Target, NADH-quinone oxidoreductase subunit E from Anaerocolumna (possibly a single domain of it): MKEQYEKLEELLDYYSDNYNNINSDQEAIKQLLHETQEIFDYLPADALQKISDKLDIKLSALSAFIKLIPQLKGENFKHKLTVCSGPRCGAKGGATILNAVEKELNVKPGKVTKDGTFLLVTQNCLKKCKTSPNIKIDEDIYHNVTVQNIPDIIKKYKK

Starting design, an 82-residue minibinder: GEEERREKAKKSVKQFLKLLRRKVEDIKKLGEGEARERRERIRAINAPGYARFREAIERYIGSDEEMRELLVEFLELKRALQ

Predicted structure:
Amino acid sequence: MKEQYEKLEELLDYYSDNYNNINSDQEAIKQLLHETQEIFDYLPADALQKISDKLDIKLSALSAFIKLIPQLKGENFKHKLTVCSGPRCGAKGGATILNAVEKELNVKPGKVTKDGTFLLVTQNCLKKCKTSPNIKIDEDIYHNVTVQNIPDIIKKYKK
Amino acid sequence: GEEERREKAKKSVKQFLKLLRRKVEDIKKLGEGEARERRERIRAINAPGYARFREAIERYIGSDEEMRELLVEFLELKRALQ
Repeated sequence: MKEQYEKLEELLDYYSDNYNNINSDQEAIKQLLHETQEIFDYLPADALQKISDKLDIKLSALSAFIKLIPQLKGENFKHKLTVCSGPRCGAKGGATILNAVEKELNVKPGKVTKDGTFLLVTQNCLKKCKTSPNIKIDEDIYHNVTVQNIPDIIKKYKK
Repeated sequence: GEEERREKAKKSVKQFLKLLRRKVEDIKKLGEGEARERRERIRAINAPGYARFREAIERYIGSDEEMRELLVEFLELKRALQ
């Protein structure tokens, strides 16, 4: 487990140092996902989170490749819950909201809940976060989120 | 400058070879059937990386002794993956 993440970090350092615009290089992204799968035998969500953070590739893009390429084996989940973690979002309470979501879901970012309902992720959402703190569940965006309304928001998706 | 670009190219080649060495070492731990399947997948995955590596090597092979040594290592690792 620890050795696998060390191998991933070395792999990510290579792509970070050697690809100037990886987001426009679909073959490089596919190669990266195959190499990541060779490390773990599947594509853990927290590995995808690390790829997204290091190389600035949207998680939605990684998910799309996994759905389109039969050889790639991702984790199963029903809903993706995204908490905005950019510097401006953090300064406006984003870190507090992330902690509250972690407690409500009982998982850390990059993990799927025990019942398989949610994948928790963090992402830089917008450079202008006037409605911060925001969370996104699938395509639904919730603005000005408070610790108090998190349970009600999450409950909508537990059916 | 050209010296900075040359050192960058050598760093890139060394990083690629480090990843490739690890893959060869991992294969040595496998049984013959598993090793054959793993080599085939690794060769398919690395095809785009070989192109970048070859470009860096070709640019400096005539003027850089270390780059020539790195090419020798690459050829040994490539043989181990076939």

The site was a largely helical, acidic surface. One stretch of the target presented K7, E10, L11, Y14, D17 and N18, with Y19 in the adjoining loop, and mostly faced binder helix 1. Another presented Q31, H34, E35, E38 and I39, and mostly faced binder helix 2. All structures and binding effects here, however plausible, were computed rather than measured.

Each candidate was built on and compared with the parent, meaning the best design up to that point.

## Candidate 1: R52V

In the starting design, R52 on binder helix 2 lay against target Y19 and hydrogen-bonded to it. Relative to this parent, R52V was predicted to be neutral for binding. Valine only grazed target N18, which suggested that the Y19 contact added little in this background. The mutation was not kept.

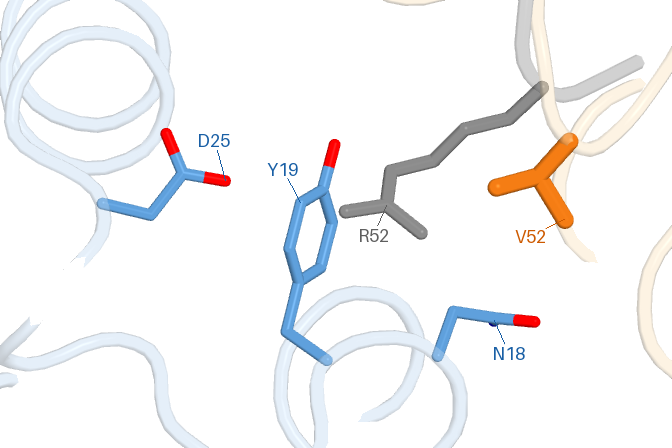
R52V near target N18, Y19 and D25, with the old side chain in gray, the new one in orange and target residues in blue. In every panel, a dashed line is a polar contact in that particular model; the text follows the consensus of the predictions, so the two can differ.

## Candidate 2: D26Y+N46H

D26 on binder helix 1 formed a salt bridge with target K7, while N46 on helix 2 brushed target Q31 and E35. When D26Y+N46H was tried, modelled binding dropped. The candidate could not be placed reliably on the target and was discarded. Losing the charge pair or crowding helix 2 with a larger ring may have been responsible, but the mutations were not tested separately.

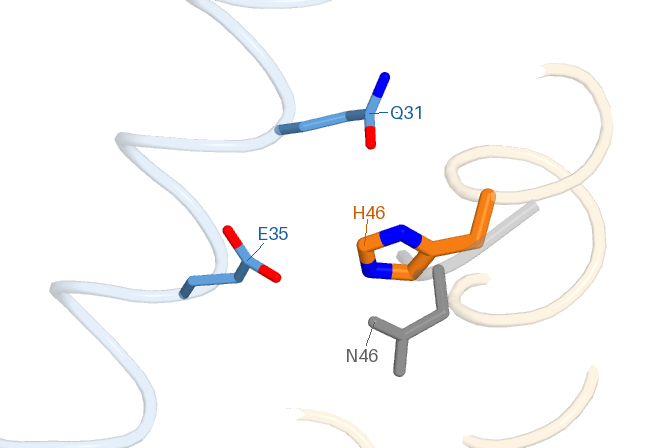
N46H beside target Q31 and E35.

## Candidate 3: R41I

R41 on binder helix 2 made a salt bridge to target E38. The predicted outcome for R41I, compared with the parent, was a loss. No dependable pose emerged, and R41 stayed. Isoleucine is short and uncharged, so it probably offered the carboxylate nothing to replace the arginine.

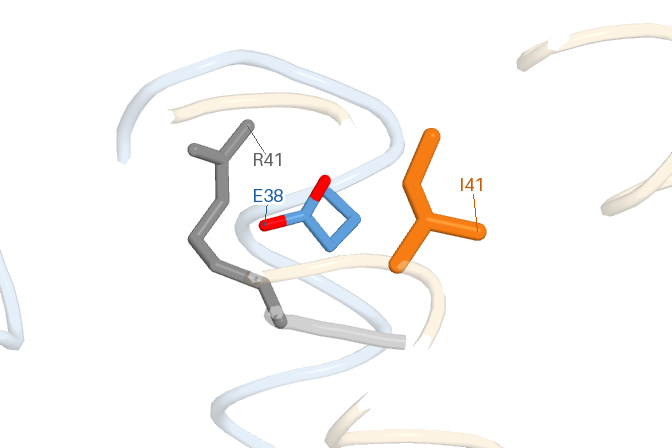
R41I laid onto the parent's pose, with target E38.

## Candidate 4: L19T

L19 on binder helix 1 nestled against target E10, L11 and Y14. With L19T in place, the binder was predicted to underperform the parent. Its position on the target was uncertain, and the mutation was dropped. The smaller, more polar threonine probably could not cover the nonpolar surface of target L11 and Y14 as leucine had.

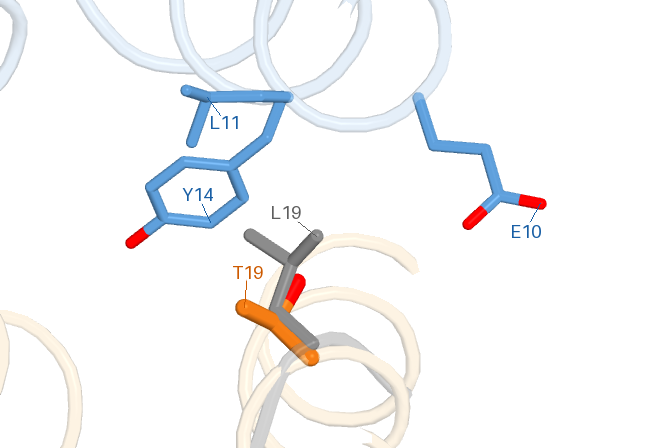
L19T laid onto the parent's pose, with target E10, L11 and Y14.

## Candidate 5: P48N

P48 on binder helix 2 made only glancing contact with target Q31. Introducing P48N left the computed affinity essentially unchanged. Asparagine touched Q31 just as lightly, and elsewhere binder K18 came to rest against target E10. The position seemed too peripheral for this exchange to matter, and the parent stood.

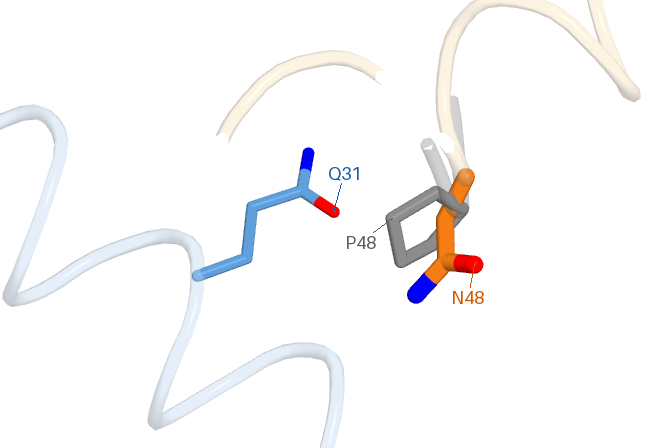
P48N beside target Q31.

## Candidate 6: R38N

R38 on binder helix 2, like nearby R41, was salt-bridged to target E38. With R38N, binding was expected to decrease relative to the parent. There was no trustworthy pose to inspect, and the candidate was set aside. Asparagine can donate hydrogen bonds, but it lacks the charge and reach that probably suited arginine to this acidic patch.

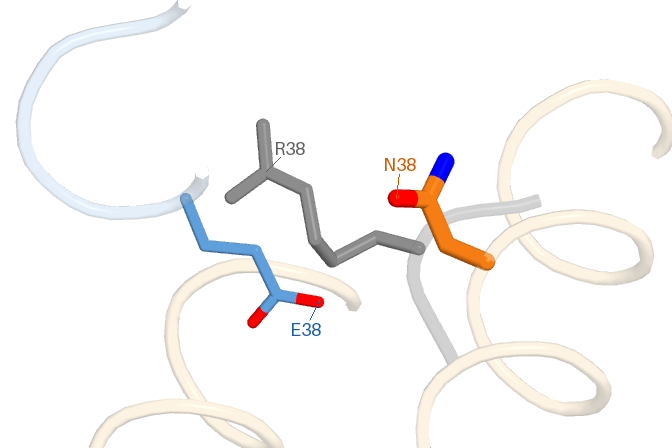
Binder mutation R38N with target E38.

## Candidate 7: R38P

R38P replaced the same binder arginine, the partner of target E38, with proline. The prediction was that it would be detrimental to binding relative to the parent. Again the complex had no clear arrangement, and R38 was retained. Proline can disrupt a helix, but since asparagine also fared worse, the missing arginine contact was the simpler shared explanation.

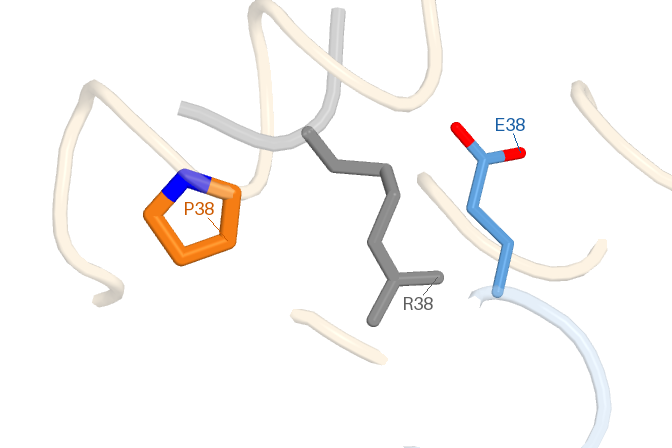
Binder mutation R38P with target E38.

## Candidate 8: R52I

R52I put a branched hydrocarbon where the binder's arginine had touched and hydrogen-bonded to target Y19. Binding held steady, according to the model. Isoleucine made no lasting contact with the target, supporting the inference that the starting design did not depend on this side chain. The parent was unchanged.

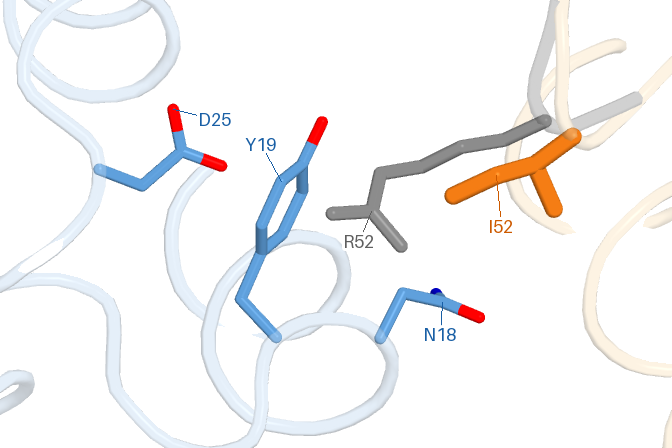
R52I near target N18, Y19 and D25.

## Candidate 9: R52Q

R52Q exchanged the same binder arginine, next to target Y19, for a neutral amide. Against the parent, the computed outcome was a wash. Glutamine kept a hydrogen bond to Y19, and binder K18 gained packing against target E10. Keeping that bond ranked about the same as losing it with valine or isoleucine, so it was probably worth little. The mutation was not carried forward.

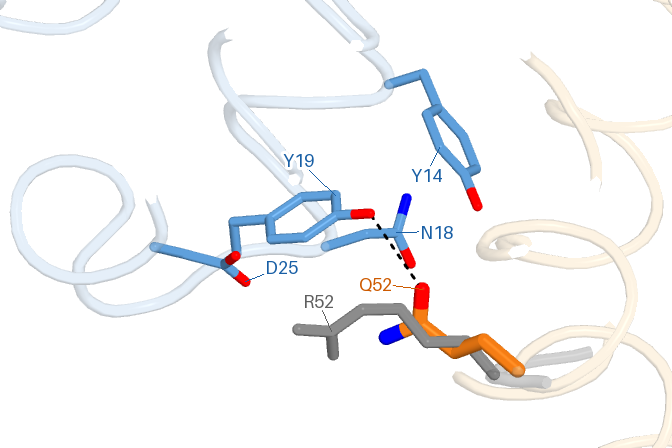
R52Q near target Y14, N18, Y19 and D25.

## Candidate 10: R22W

R22 on binder helix 1 lay along target K7 and formed a salt bridge with target E10. With R22W in place, the binder was predicted to outbind the parent by a wide margin.

Tryptophan kept the contact with target K7 and also reached target I39. Along the same helix, binder K11 gained a salt bridge to target D17, binder Q15 settled against that aspartate, and binder K18 traded its salt bridge with target E10 for packing. The broad indole ring probably buried nonpolar surface on I39 and the K7 side chain, which together with these adjustments outweighed the charge pairs lost at E10. This candidate became the parent.

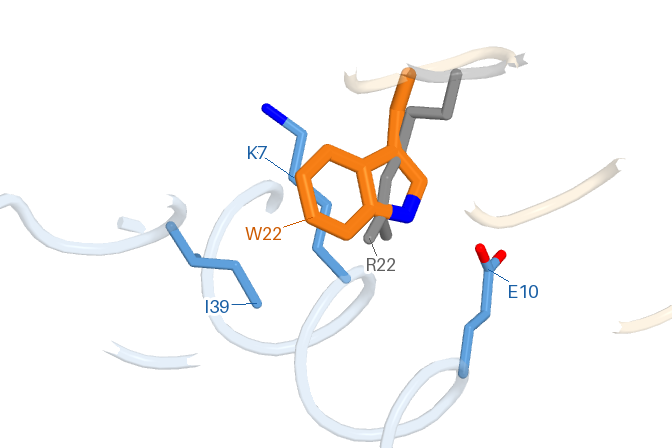
R22W with target K7, E10 and I39.

## Candidate 11: R52L

In the new parent, binder R52 leaned on target Y19 and hydrogen-bonded to the backbone of target N18. Introducing R52L decreased the predicted affinity. Leucine found no stable partner on the target and was not kept. Isoleucine had also lacked a partner without penalty, so lost contact alone did not explain the result. The arginine may have mattered more in the W22 background, where its hydrogen bond had shifted.

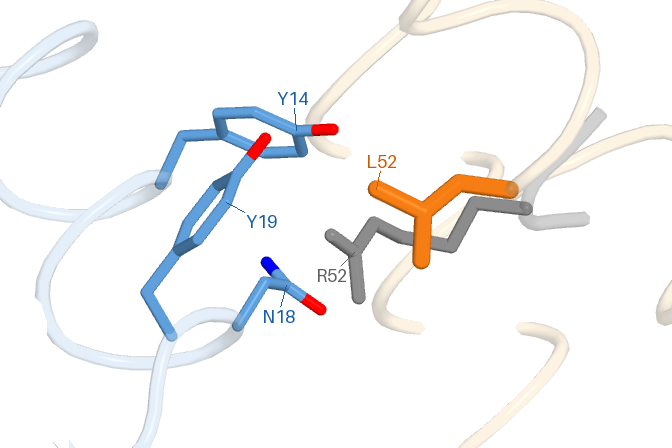
R52L near target Y14, N18 and Y19.

## Candidate 12: K23A+I45H

K23 on binder helix 1 formed a salt bridge with target E35, and I45 on helix 2 sat against target H34, E35 and E38. For K23A+I45H, binding was expected to fall far below that of the parent. The candidate had no reliable pose and was rejected. Alanine removed a charge and histidine put a polar ring in place of a hydrocarbon, so both helices may have lost their hold around target E35. The share of each mutation was unknown.

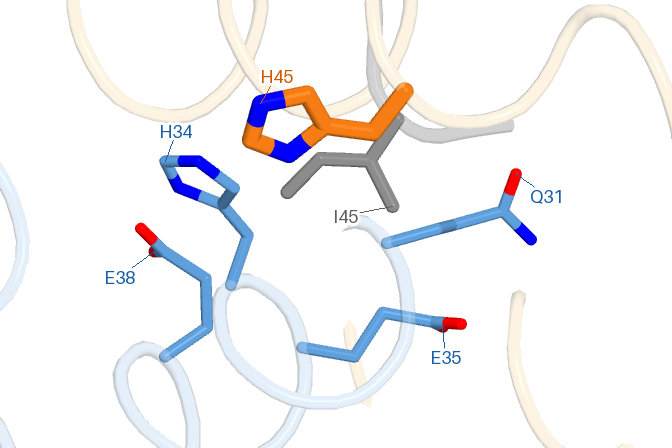
I45H laid onto the parent's pose, with target Q31, H34, E35 and E38.

## Candidate 13: Q15N+R38K

Q15 on binder helix 1 packed against target Y14 and D17 and hydrogen-bonded to target D17 and N18. Binder R38, in this parent, paired with both target E38 and D41. Q15N+R38K was predicted to be detrimental relative to the parent.

Asparagine kept the Y14 contact and the D17 hydrogen bond, but lost the N18 bond and the packing against D17. Lysine held target E38 through a salt bridge and a backbone hydrogen bond, but no longer paired with D41. A new backbone hydrogen bond between binder I45 and target Q31 did not make up the difference. Both mutations preserved the general chemistry while shortening reach, and either could have caused the loss. Neither was kept.

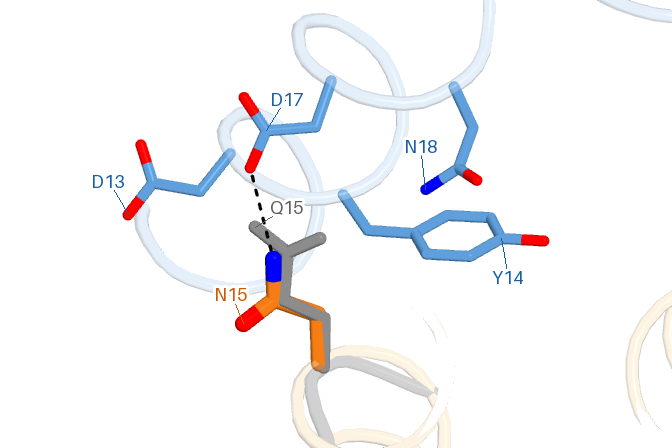
Q15N with target D13, Y14, D17 and N18.

## Candidate 14: Q15K

Q15K changed only the binder glutamine that met target Y14, D17 and N18. When it was tried, modelled binding dropped sharply. No convincing complex was obtained, and Q15 stayed. Although lysine might seem a good partner for D17, it can only donate hydrogen bonds, whereas an amide can also accept them. The position probably depended on a precise polar fit more than on charge.

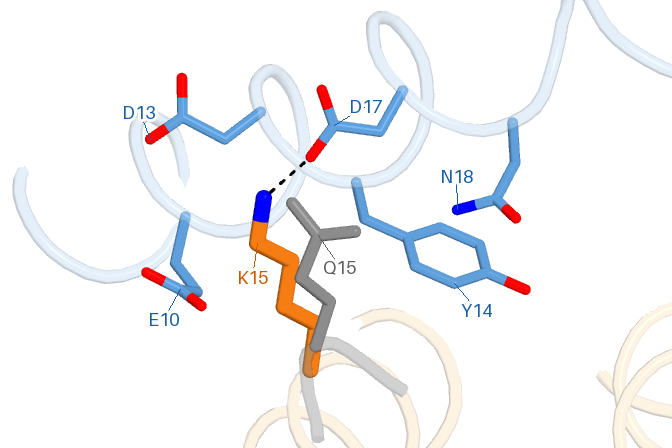
Q15K with target E10, D13, Y14, D17 and N18.

## Candidate 15: I42L+F53Q

On binder helix 2, I42 had no persistent target contact, while F53 rested against target Y14. The predicted outcome for I42L+F53Q, compared with the parent, was a gain. L42 lightly touched target E38, and Q53 hydrogen-bonded to Y14. That bond may have complemented the packing that binder Q15, F16 and L19 already gave the tyrosine, although a better fit from leucine could also have contributed. Neither mutation was isolated, and both joined W22 in the new parent.

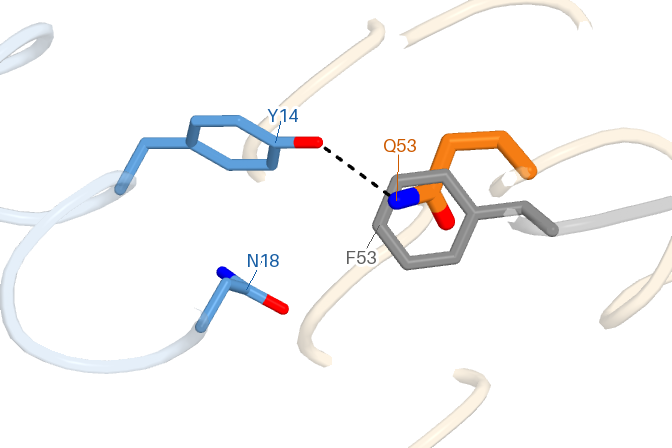
F53Q with target Y14 and N18.

## Candidate 16: W22E

Binder W22 covered target K7 and I39. With W22E in place, the binder appeared in the prediction to fall far short of the parent. Glutamate sat close to the like charge of target E10. Binder K18 regained its salt bridge to E10, while target D17 lost its salt bridge with binder K11 and its packing with binder Q15. These changes reversed those seen with R22W, and repulsion probably compounded the loss of the ring. W22 was retained.

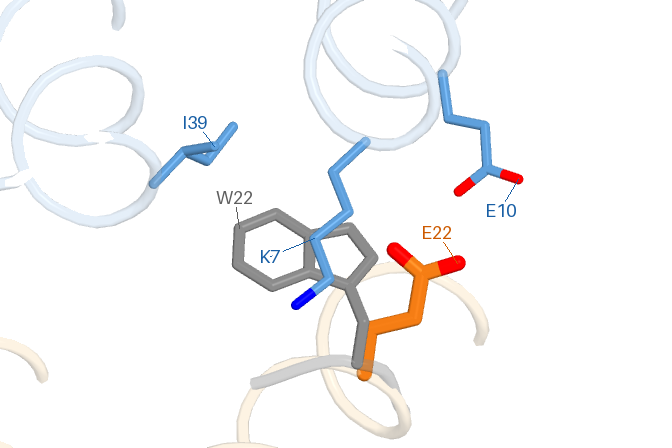
W22E with target K7, E10 and I39.

## Candidate 17: F16L+Q53R

F16 on binder helix 1 packed against target Y14, and Q53 on helix 2 hydrogen-bonded to the same tyrosine. Introducing F16L+Q53R greatly decreased the computed affinity. L16 still touched Y14, while R53 kept a hydrogen bond to it and added contact with target N18, so the contacts did not explain the loss. Weaker packing without the aromatic ring and a poor fit for the bulkier arginine were both possible. The pair was not kept.

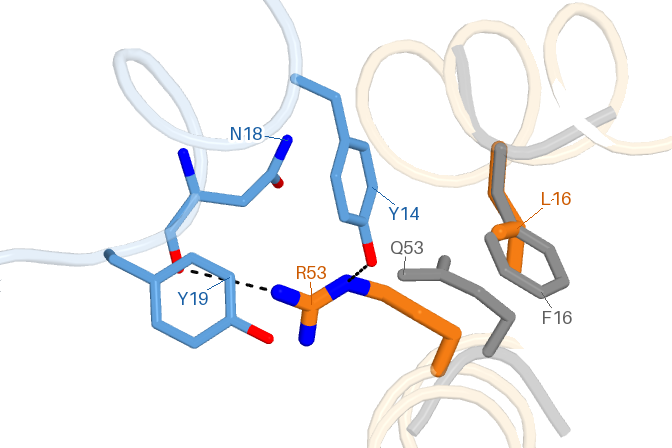
F16L+Q53R with target Y14, N18 and Y19.

## The best design and the target's preferences

Best design overall: GEEERREKAKKSVKQFLKLLRWKVEDIKKLGEGEARERRERLRAINAPGYARQREAIERYIGSDEEMRELLVEFLELKRALQ

This was candidate 15, carrying R22W+I42L+F53Q. It was predicted to bind far better than the starting design, with a confidently modelled interface.

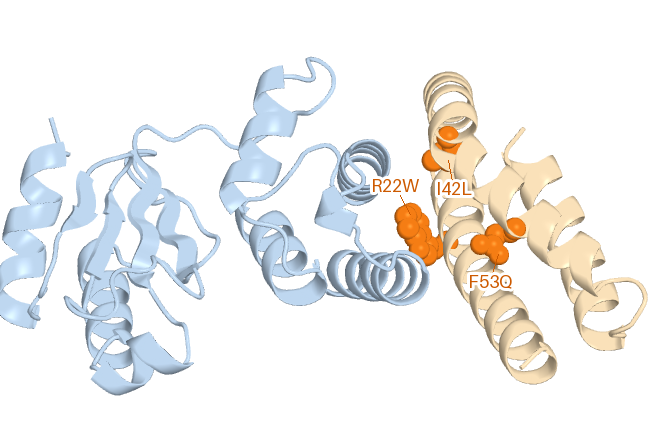
The final complex, with the target in pale blue, the binder in pale orange and the side chains changed by R22W+I42L+F53Q as orange spheres.

On binder helix 1, the predictions favored tryptophan at 22 against target K7 and I39, leucine at 19 against target L11 and Y14, and glutamine at 15 reaching target D17 and N18. On helix 2, they favored arginines at 38 and 41, facing the acidic patch around target E38.

Evidence from paired mutations was less specific. It supported keeping binder F16 and Q53 around target Y14, binder L42 and I45 as nonpolar side chains near target E38, and binder K23 and D26 as charge partners for target E35 and K7, respectively. Binder positions 48 and 52 tolerated the changes tried in the starting design, although arginine was preferred to leucine at 52 once W22 was present.

The predictions disfavored an acidic residue at binder position 22, lysine at 15, a small polar residue at 19, and uncharged replacements at 38 or 41. Overall, they favored large hydrophobic side chains over the target's nonpolar patches, bordered by well-fitted amides and long basic side chains that reached its carboxylates.